Swapping side chains on a nanobody against a fungal protein

The target is a fungal ribosomal protein/NADH dehydrogenase domain-containing protein, possibly just one domain of it.

Target sequence: MASALRKALPAAVREIRILACQTSEQSAGARNFIQKAYLDVKKANPDLPIMFREAQGTPARAFVRLERGVERQVSLSGAADSAEVEKRIASILPS

Starting nanobody, numbered sequentially along the chain: QVQLQESGGGLVQPGGSLRLSCAASGTLASILVLGWYRQAPGKERELVASIISEGKTLYAESVEGRFTISRDNVKNTLYLQMNSLKPEDTAMYYCRDEMEGSWGQGTQVTVSS

Structure prediction before any mutation:
Amino acid sequence: MASALRKALPAAVREIRILACQTSEQSAGARNFIQKAYLDVKKANPDLPIMFREAQGTPARAFVRLERGVERQVSLSGAADSAEVEKRIASILPS
Amino acid sequence: QVQLQESGGGLVQPGGSLRLSCAASGTLASILVLGWYRQAPGKERELVASIISEGKTLYAESVEGRFTISRDNVKNTLYLQMNSLKPEDTAMYYCRDEMEGSWGQGTQVTVSS
């Protein structure tokens, strides 16, 4: 499961954005992802922008931008750790 | 939003060393992930090194063992120590706030005899 992101991702994936709250429990998994997984994902995908925006009170979400302006999103709210965040983001990647 | 400015580039002979600096207009310690990138003429911009707030680092294979990324939160500065420089290291070097996606202006490094 976690390995779905820590490898070369499909070329169609152009950007990943994560929105999260700085302090809330509903965003804890999203924050954990940055600490546990970000560098491994970046090592496997050095040209892929992976951005993380924090704002107080924002529900955690991930957006994946694909070729030709296509964008998908998934809630990260309530994900307990990086493994769950990675699984949710993988669920919206192209096959 | 933190603004970043690179400095420390220059002309150096093969085998030489340079230390690049990236000064932040805001608090560097608040930036979760920082990186150095480079772009050689006619090539795409490539990742050189990254550092997260916990201190973990990542290096491109082409520079591992020769370059060291570090941050100094007292001086509010990100560094790239480049040792054993080679002509293929010639490029414009950029620091980047990986979380915001913002770039510095770049500093030129030229390695030639």
């Amino acid at each position: 499961m976690a390995s779905a992101l820590r490898k070369a991702l499909p070329a169609a994936v152009r950007e990943i954005r994560i929105l999260a709250c700085q302090t809330s429990e509903q965003s804890a998994g999203a924050r954990n992802f940055i600490q546990k997984a970000y560098l491994d994902v970046k090592k496997a995908n050095p040209d892929l922008p992976i951005m993380f925006r924090e704002a107080q009170g924002t529900p955690a979400r991930a957006f994946v931008r694909l070729e030709r302006g296509v964008e998908r999103q998934v809630s990260l709210s309530g994900a307990a750790d990086s493994a769950e965040v990675e699984k949710r983001i993988a669920s919206i990647l192209p096959s | 939003q933190v603004q970043l400015q690179e400095s420390g580039g220059g002309l150096v002979q093969p085998g030489g060393s340079l230390r690049l600096s990236c000064a932040a207009s805001g608090t560097l310690a608040s930036i979760l992930v920082l990186g150095w990138y480079r772009q050689a003429p006619g090539k795409e911009r490539e990742l050189v090194a990254s550092i997260i707030s916990e201190g973990k680092t990542l290096y491109a294979e082409s520079v591992e063992g020769r370059f060291t990324i570090s941050r100094d939160n007292v001086k509010n500065t990100l560094y790239l120590q480049m040792n054993s420089l080679k002509p293929e290291d010639t490029a414009m070097y950029y620091c980047r706030d990986e979380m915001e996606g913002s770039w510095g202006q770049g500093t030129q490094v030229t390695v030639s005899s």

All the structures and binding outcomes here are computed predictions, and none has been measured.

1. What happens when the binder takes the swap L58F in CDR2? Predicted affinity falls. L58 rests against L39, K42 and K43 on a target helix, where leucine can meet both a hydrophobic residue and the greasy stems of two lysines. With phenylalanine, the complex cannot be modelled reliably, so we can only infer that a rigid ring fits this spot less well.

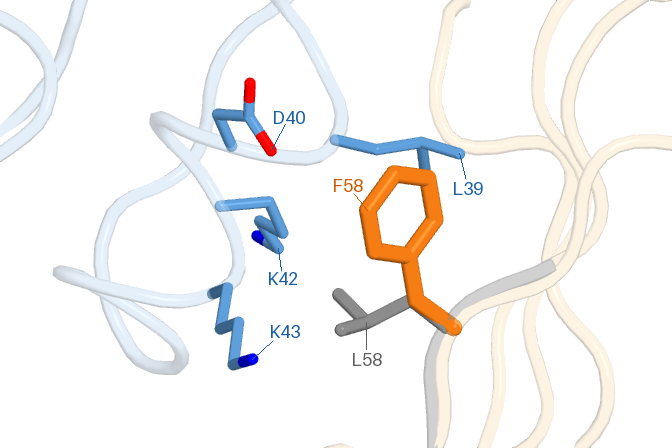
L58F, laid onto the earlier pose, near target L39, K42 and K43, with the old side chain gray, the new one orange and target residues blue. These views use one predicted model apiece and draw its polar contacts as dashes; the text follows the consensus of the predictions, so the two can differ.

2. How does the binder fare with K56L and L58Q in CDR2, plus R96Y in CDR3? It is predicted to bind worse. K56 only grazes target Q35 and L39, L58 covers L39 and the two lysines, and R96 sits near the like charge of target K42. The variant has no dependable pose. Polar glutamine may be a poor replacement for leucine, but the three effects cannot be separated.

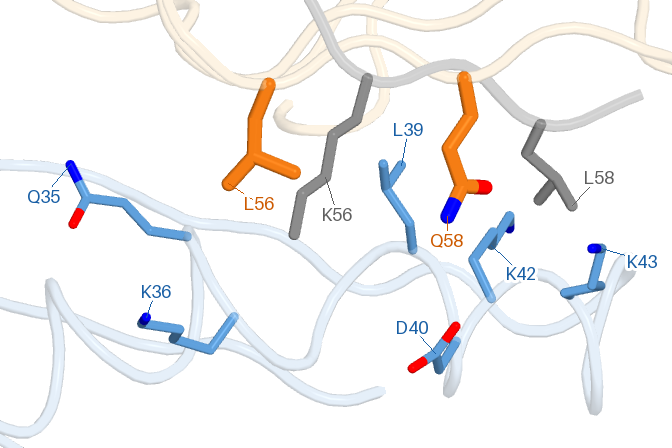
L58Q and K56L near target Q35, L39, K42 and K43.

3. What about E100Y, in CDR3? The swap is predicted to be neutral, and the starting design stays. Binder E100 lies against target R53 and forms a salt bridge with it, whereas tyrosine hardly reaches that arginine. The bridge may be worth little, or its loss may be offset as binder E44 moves away from the like charge of target D47.

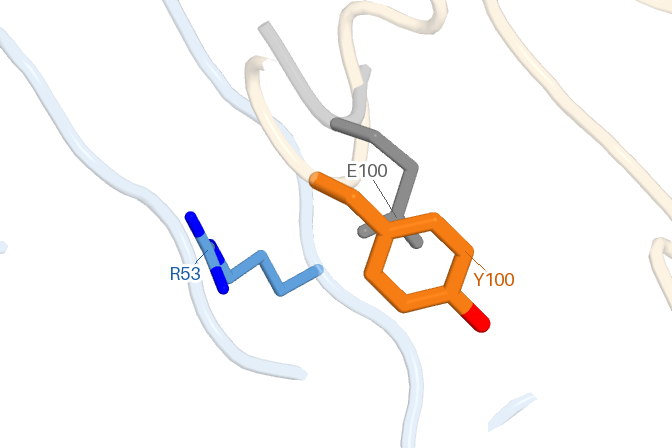
E100Y beside target R53.

4. What does L58Y do? It gives a poorer predicted binder. Leucine's fit against target L39, K42 and K43 is replaced by no trustworthy pose at all. Tyrosine offers a hydroxyl that phenylalanine lacks, yet both rings lose ground, which suggests that this site prefers leucine's smaller, branched shape.

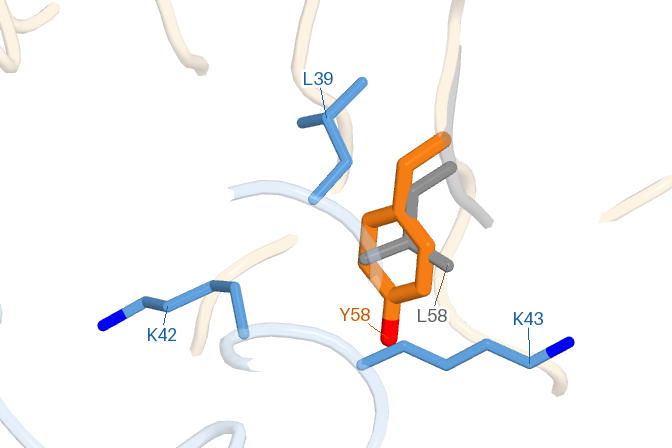
L58Y near target L39, K42 and K43.

5. Where do S50P in CDR2 and E98K and E100R in CDR3 take the design? Predicted affinity falls steeply, and no convincing pose emerges. Before the swaps, S50 brushes target L39, E98 lies loosely by Y38, K42, I50 and M51, and E100 pairs with R53. Two positive charges now replace acids near the target's lysine and arginine, while proline may distort the binder's backbone. Any of these could be responsible.

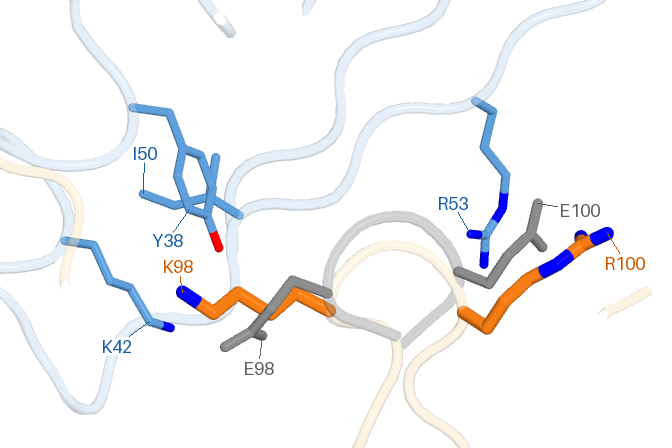
E98K and E100R, laid onto the earlier pose, near target Y38, K42, I50 and R53.

6. Does L32Y, in CDR1, change anything? Predicted affinity holds about level, so the swap is not kept. Binder L32 touches both I34 on the target helix and F52 on a target strand, while tyrosine retains only F52. Perhaps contact between two aromatic residues makes up for the missing isoleucine contact.

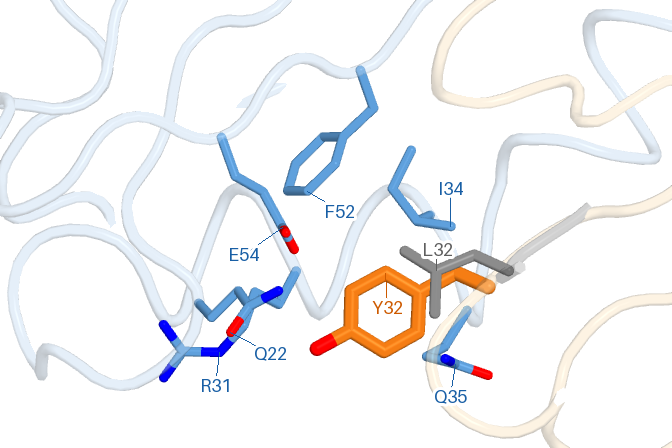
L32Y near target I34 and F52.

7. What comes of I52T, in CDR2? Predicted affinity rises, making this the best design so far. Isoleucine simply leans on target Q35 and L39. Threonine keeps the L39 contact and adds a hydrogen bond to Q35, plausibly because its hydroxyl suits the amide while its methyl suits the leucine. Nearby, binder E54 gains a backbone hydrogen bond with Q35, and binder K56 bonds to the backbone of target K36, though it also approaches the positive R6. Binder E44 leaves the vicinity of target D47.

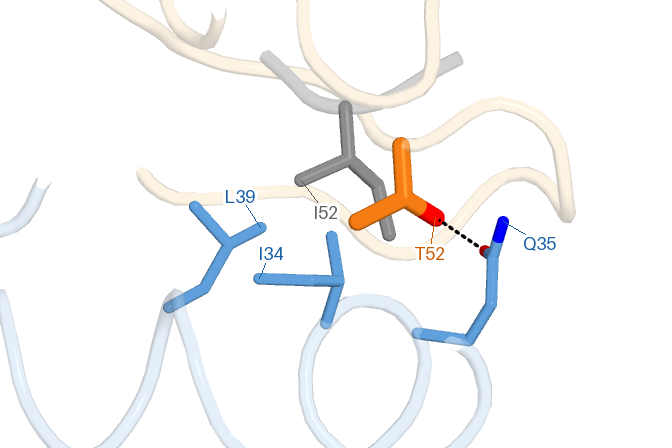
I52T beside target I34, Q35 and L39.

8. With T52 in place, how does the CDR3 swap M99I perform? It is predicted to bind about equally well and is set aside. Methionine nestles among target I34, Y38 and F52. Isoleucine holds the two aromatic residues but loses I34, while binder T52 settles against target Q35. A shorter hydrophobic side chain apparently serves here too.

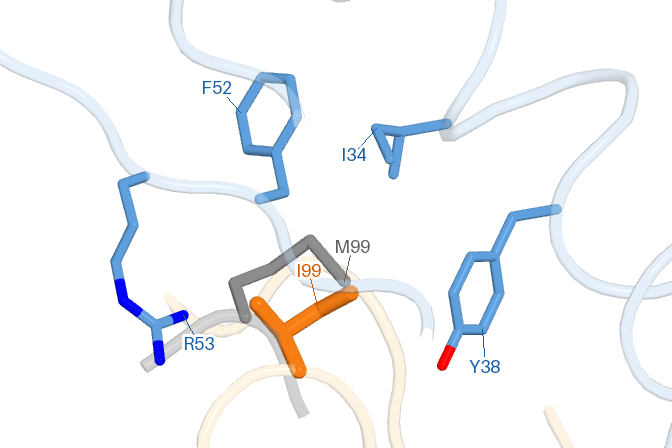
M99I among target I34, Y38 and F52.

9. And M99Y, at the same position? This swap is predicted to be strongly deleterious. Methionine's contacts with target I34, Y38 and F52 give way to a complex that cannot be placed with confidence. Since isoleucine is tolerated, the likely trouble is the bulk, stiffness or polar tip of tyrosine in this hydrophobic patch.

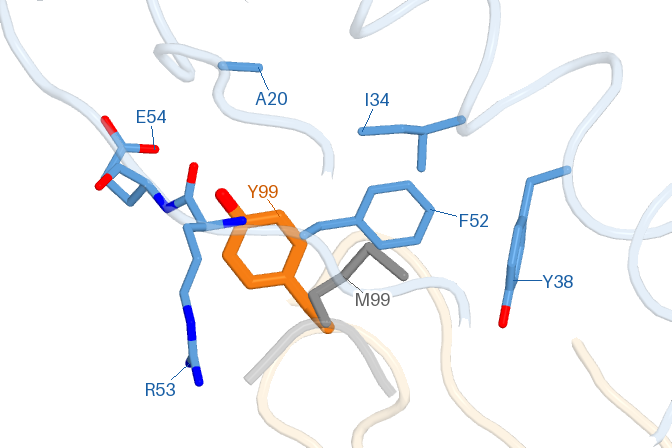
M99Y near target I34, Y38 and F52.

10. What is the effect of E98N, in CDR3? The variant is predicted to bind worse. Both side chains make only glancing contact with target Y38, so the local contacts do not explain the result. Elsewhere, binder E54 loses its backbone hydrogen bond with target Q35 and comes to rest on K36, and binder L32 meets Q35. Removing a negative charge from the neighborhood of target K42 may also matter.

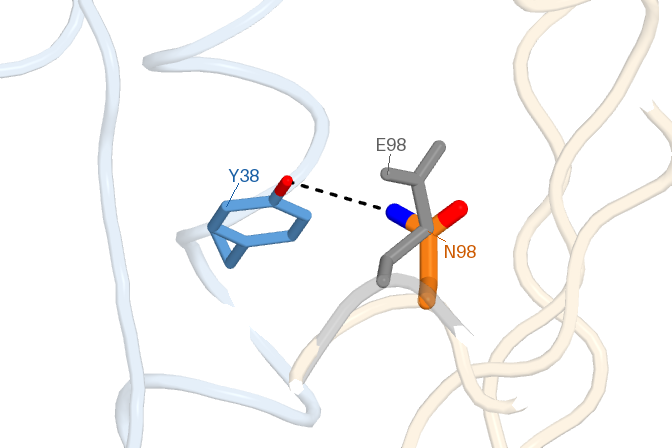
E98N beside target Y38.

11. How does V33I, in CDR1, turn out? Predicted affinity falls sharply. Binder V33 sits against the ring of target Y38, and with isoleucine no reliable pose is found. The two side chains differ by a single carbon, which suggests a snug site with little spare room.

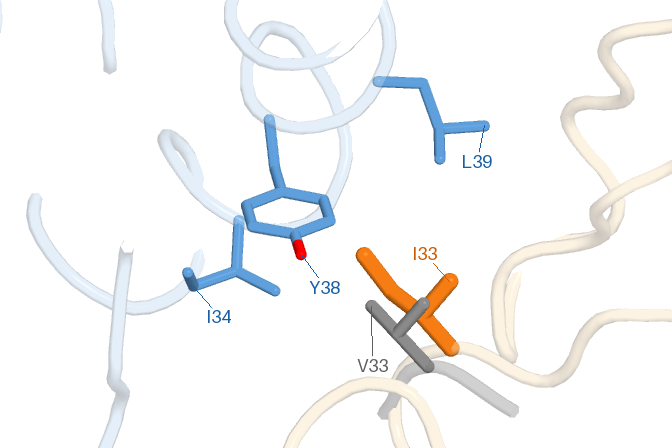
V33I near target I34, Y38 and L39.

12. What follows from E54Q, in CDR2? It is predicted to be neutral, and the binder keeps E54. Glutamate and glutamine both lie against target Q35 and make the same backbone hydrogen bond. In this design, the charge at that position seems to count for little.

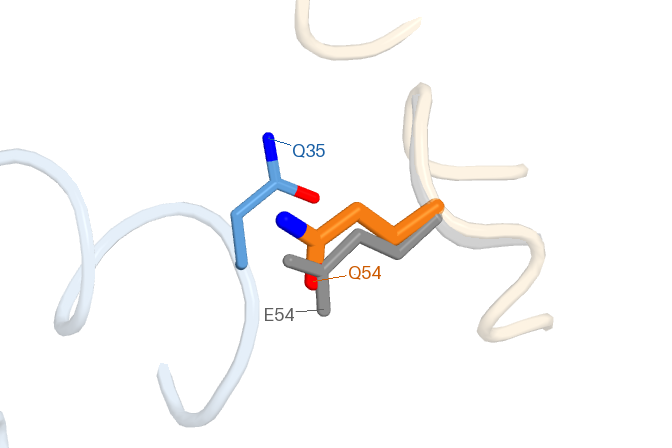
E54Q beside target Q35.

13. What does the CDR1 swap V33N bring? The result is a much poorer predicted binder, again without a credible pose. Asparagine is close to valine in size, but offers a polar amide where valine gives target Y38 a nonpolar surface. Taken with V33I, this suggests that both size and hydrophobic character matter here.

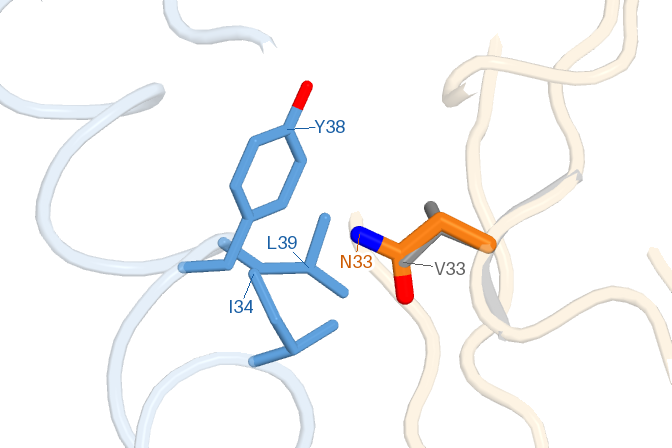
V33N, laid onto the earlier pose, near target I34, Y38 and L39.

14. How does the design respond to A29M, also in CDR1? Predicted affinity rises sharply, and this becomes the best design so far. Alanine has no stable contact, whereas methionine reaches target Q22 in a loop, R31, and the strand residues F52 and E54. Its long, flexible side chain probably covers surface that was going unused. Binder Y37 also gains a hydrogen bond to target K42, binder L47 meets that same lysine, and T52 presses against target Q35. Meanwhile, binder L32 lets go of target F52, and K56 of target L39.

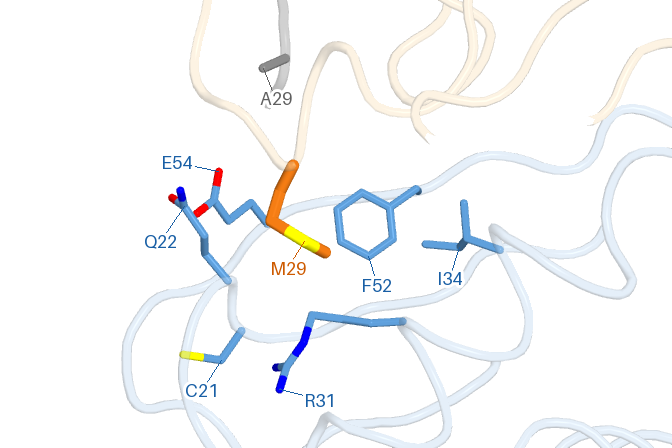
A29M, with the old binder laid onto the new pose, near target Q22, R31, F52 and E54.

15. What happens with R96S, M99V and G101A together in CDR3? Predicted affinity falls a long way. Serine removes the like charge near target K42 but makes no lasting contact, and alanine loses glycine's faint touch on target M51. Valine keeps only target F52, giving up methionine's contacts with I34 and Y38 and the backbone hydrogen bond to F52. Binder E98 loses its backbone bond with Y38, and L47 leaves K42. New contacts from binder E54 and K56 to target K36 evidently do not compensate. An underfilled hydrophobic patch is a plausible cause, though no swap is tested alone.

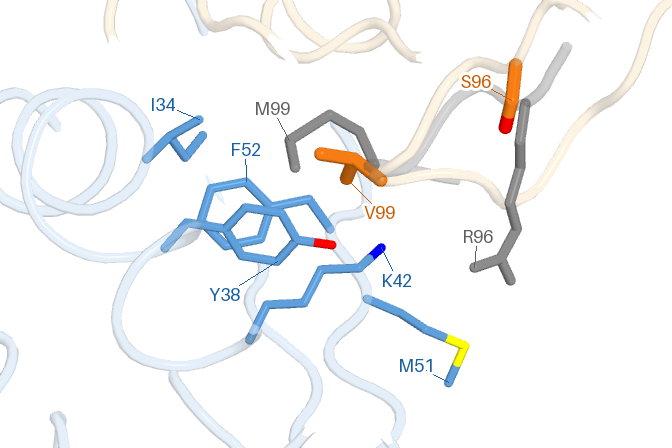
M99V and R96S near target I34, Y38, K42 and F52.

16. What of E98D, M99I and E100D, all in CDR3? The combination is predicted to be beneficial, and all three swaps are carried forward. By now binder E98 has a salt bridge with target K42 and lies against Y38. Aspartate keeps both contacts and hydrogen-bonds to Y38 in place of the earlier backbone bond. I99 holds target I34 and F52 but loses Y38 and the backbone bond to F52, while D100 gives up glutamate's slight contacts with M51, F52 and R53. In CDR1, T27 gains a hydrogen bond to target Q22 and M29 shifts from target F52 to A20, while in CDR2 K56 meets target K36. M99I alone was neutral in an earlier design, but that does not tell us which swap helps here.

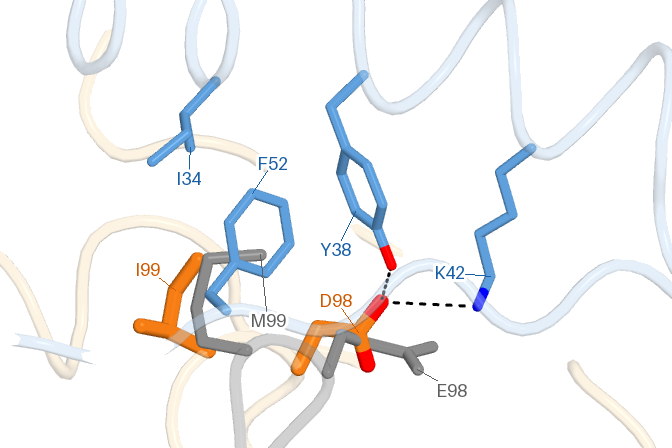
M99I and E98D near target I34, Y38, K42 and F52.

17. Does I51V, in CDR2, make a difference? Predicted affinity is essentially unchanged, and I51 stays. Either side chain only skims target L39, so removing one carbon probably alters little at the interface.

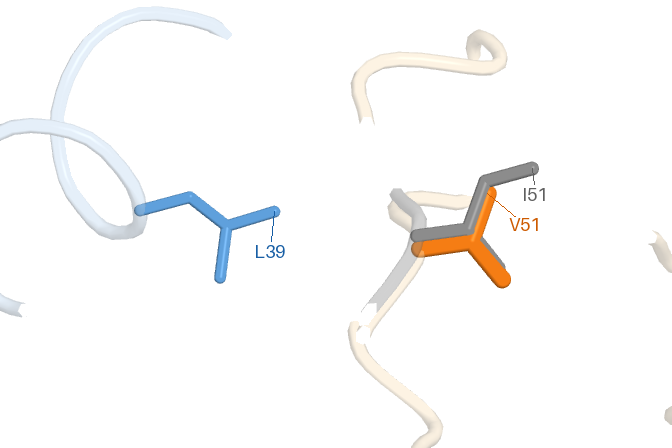
I51V near target L39.

The best design overall comes from trial 16. It carries A29M, I52T, E98D, M99I and E100D, has a confidently modelled interface, and is predicted to bind far better than the starting nanobody.

Final sequence: QVQLQESGGGLVQPGGSLRLSCAASGTLMSILVLGWYRQAPGKERELVASITSEGKTLYAESVEGRFTISRDNVKNTLYLQMNSLKPEDTAMYYCRDDIDGSWGQGTQVTVSS

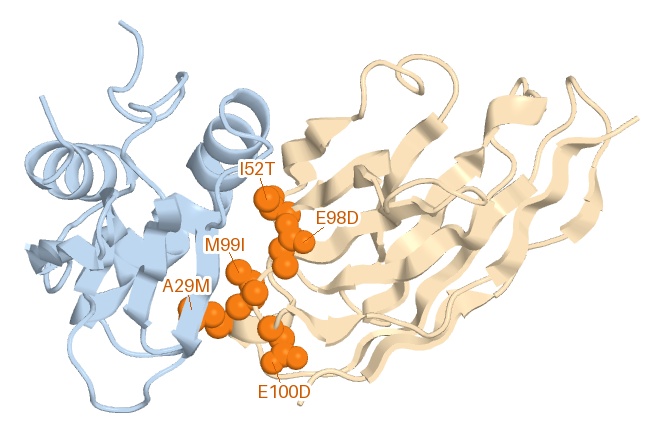
The whole final complex, with the target pale blue, the binder pale orange and the side chains that differ from the start as orange spheres.

So what does this target want from a binder? The predictions favor closely fitted aliphatic side chains along its helix and the neighboring strand: valine at binder position 33 against Y38, leucine at 58 against L39, K42 and K43, and methionine or isoleucine at 99 against I34 and F52. They also favor a long side chain such as methionine at 29, reaching target A20, Q22 and E54, which gives the largest predicted gain from a single swap.

Around these contacts, the predictions favor matched polar groups: threonine at binder position 52 to bond with target Q35, and an acid at 98 beside Y38 and K42. In the final model, binder T27, Y37 and S53 add hydrogen bonds, and binder E54 and K56 form salt bridges with target K36 and D40, respectively. Positions 32, 51, 54 and 100 each tolerate the single swap tried.

The predictions argue against aromatic rings at binder positions 58 and 99, a larger or polar residue at 33, and loss of the acid at 98. Placing positive charges at 98 and 100 also looks risky, although that evidence comes only from a combined trial.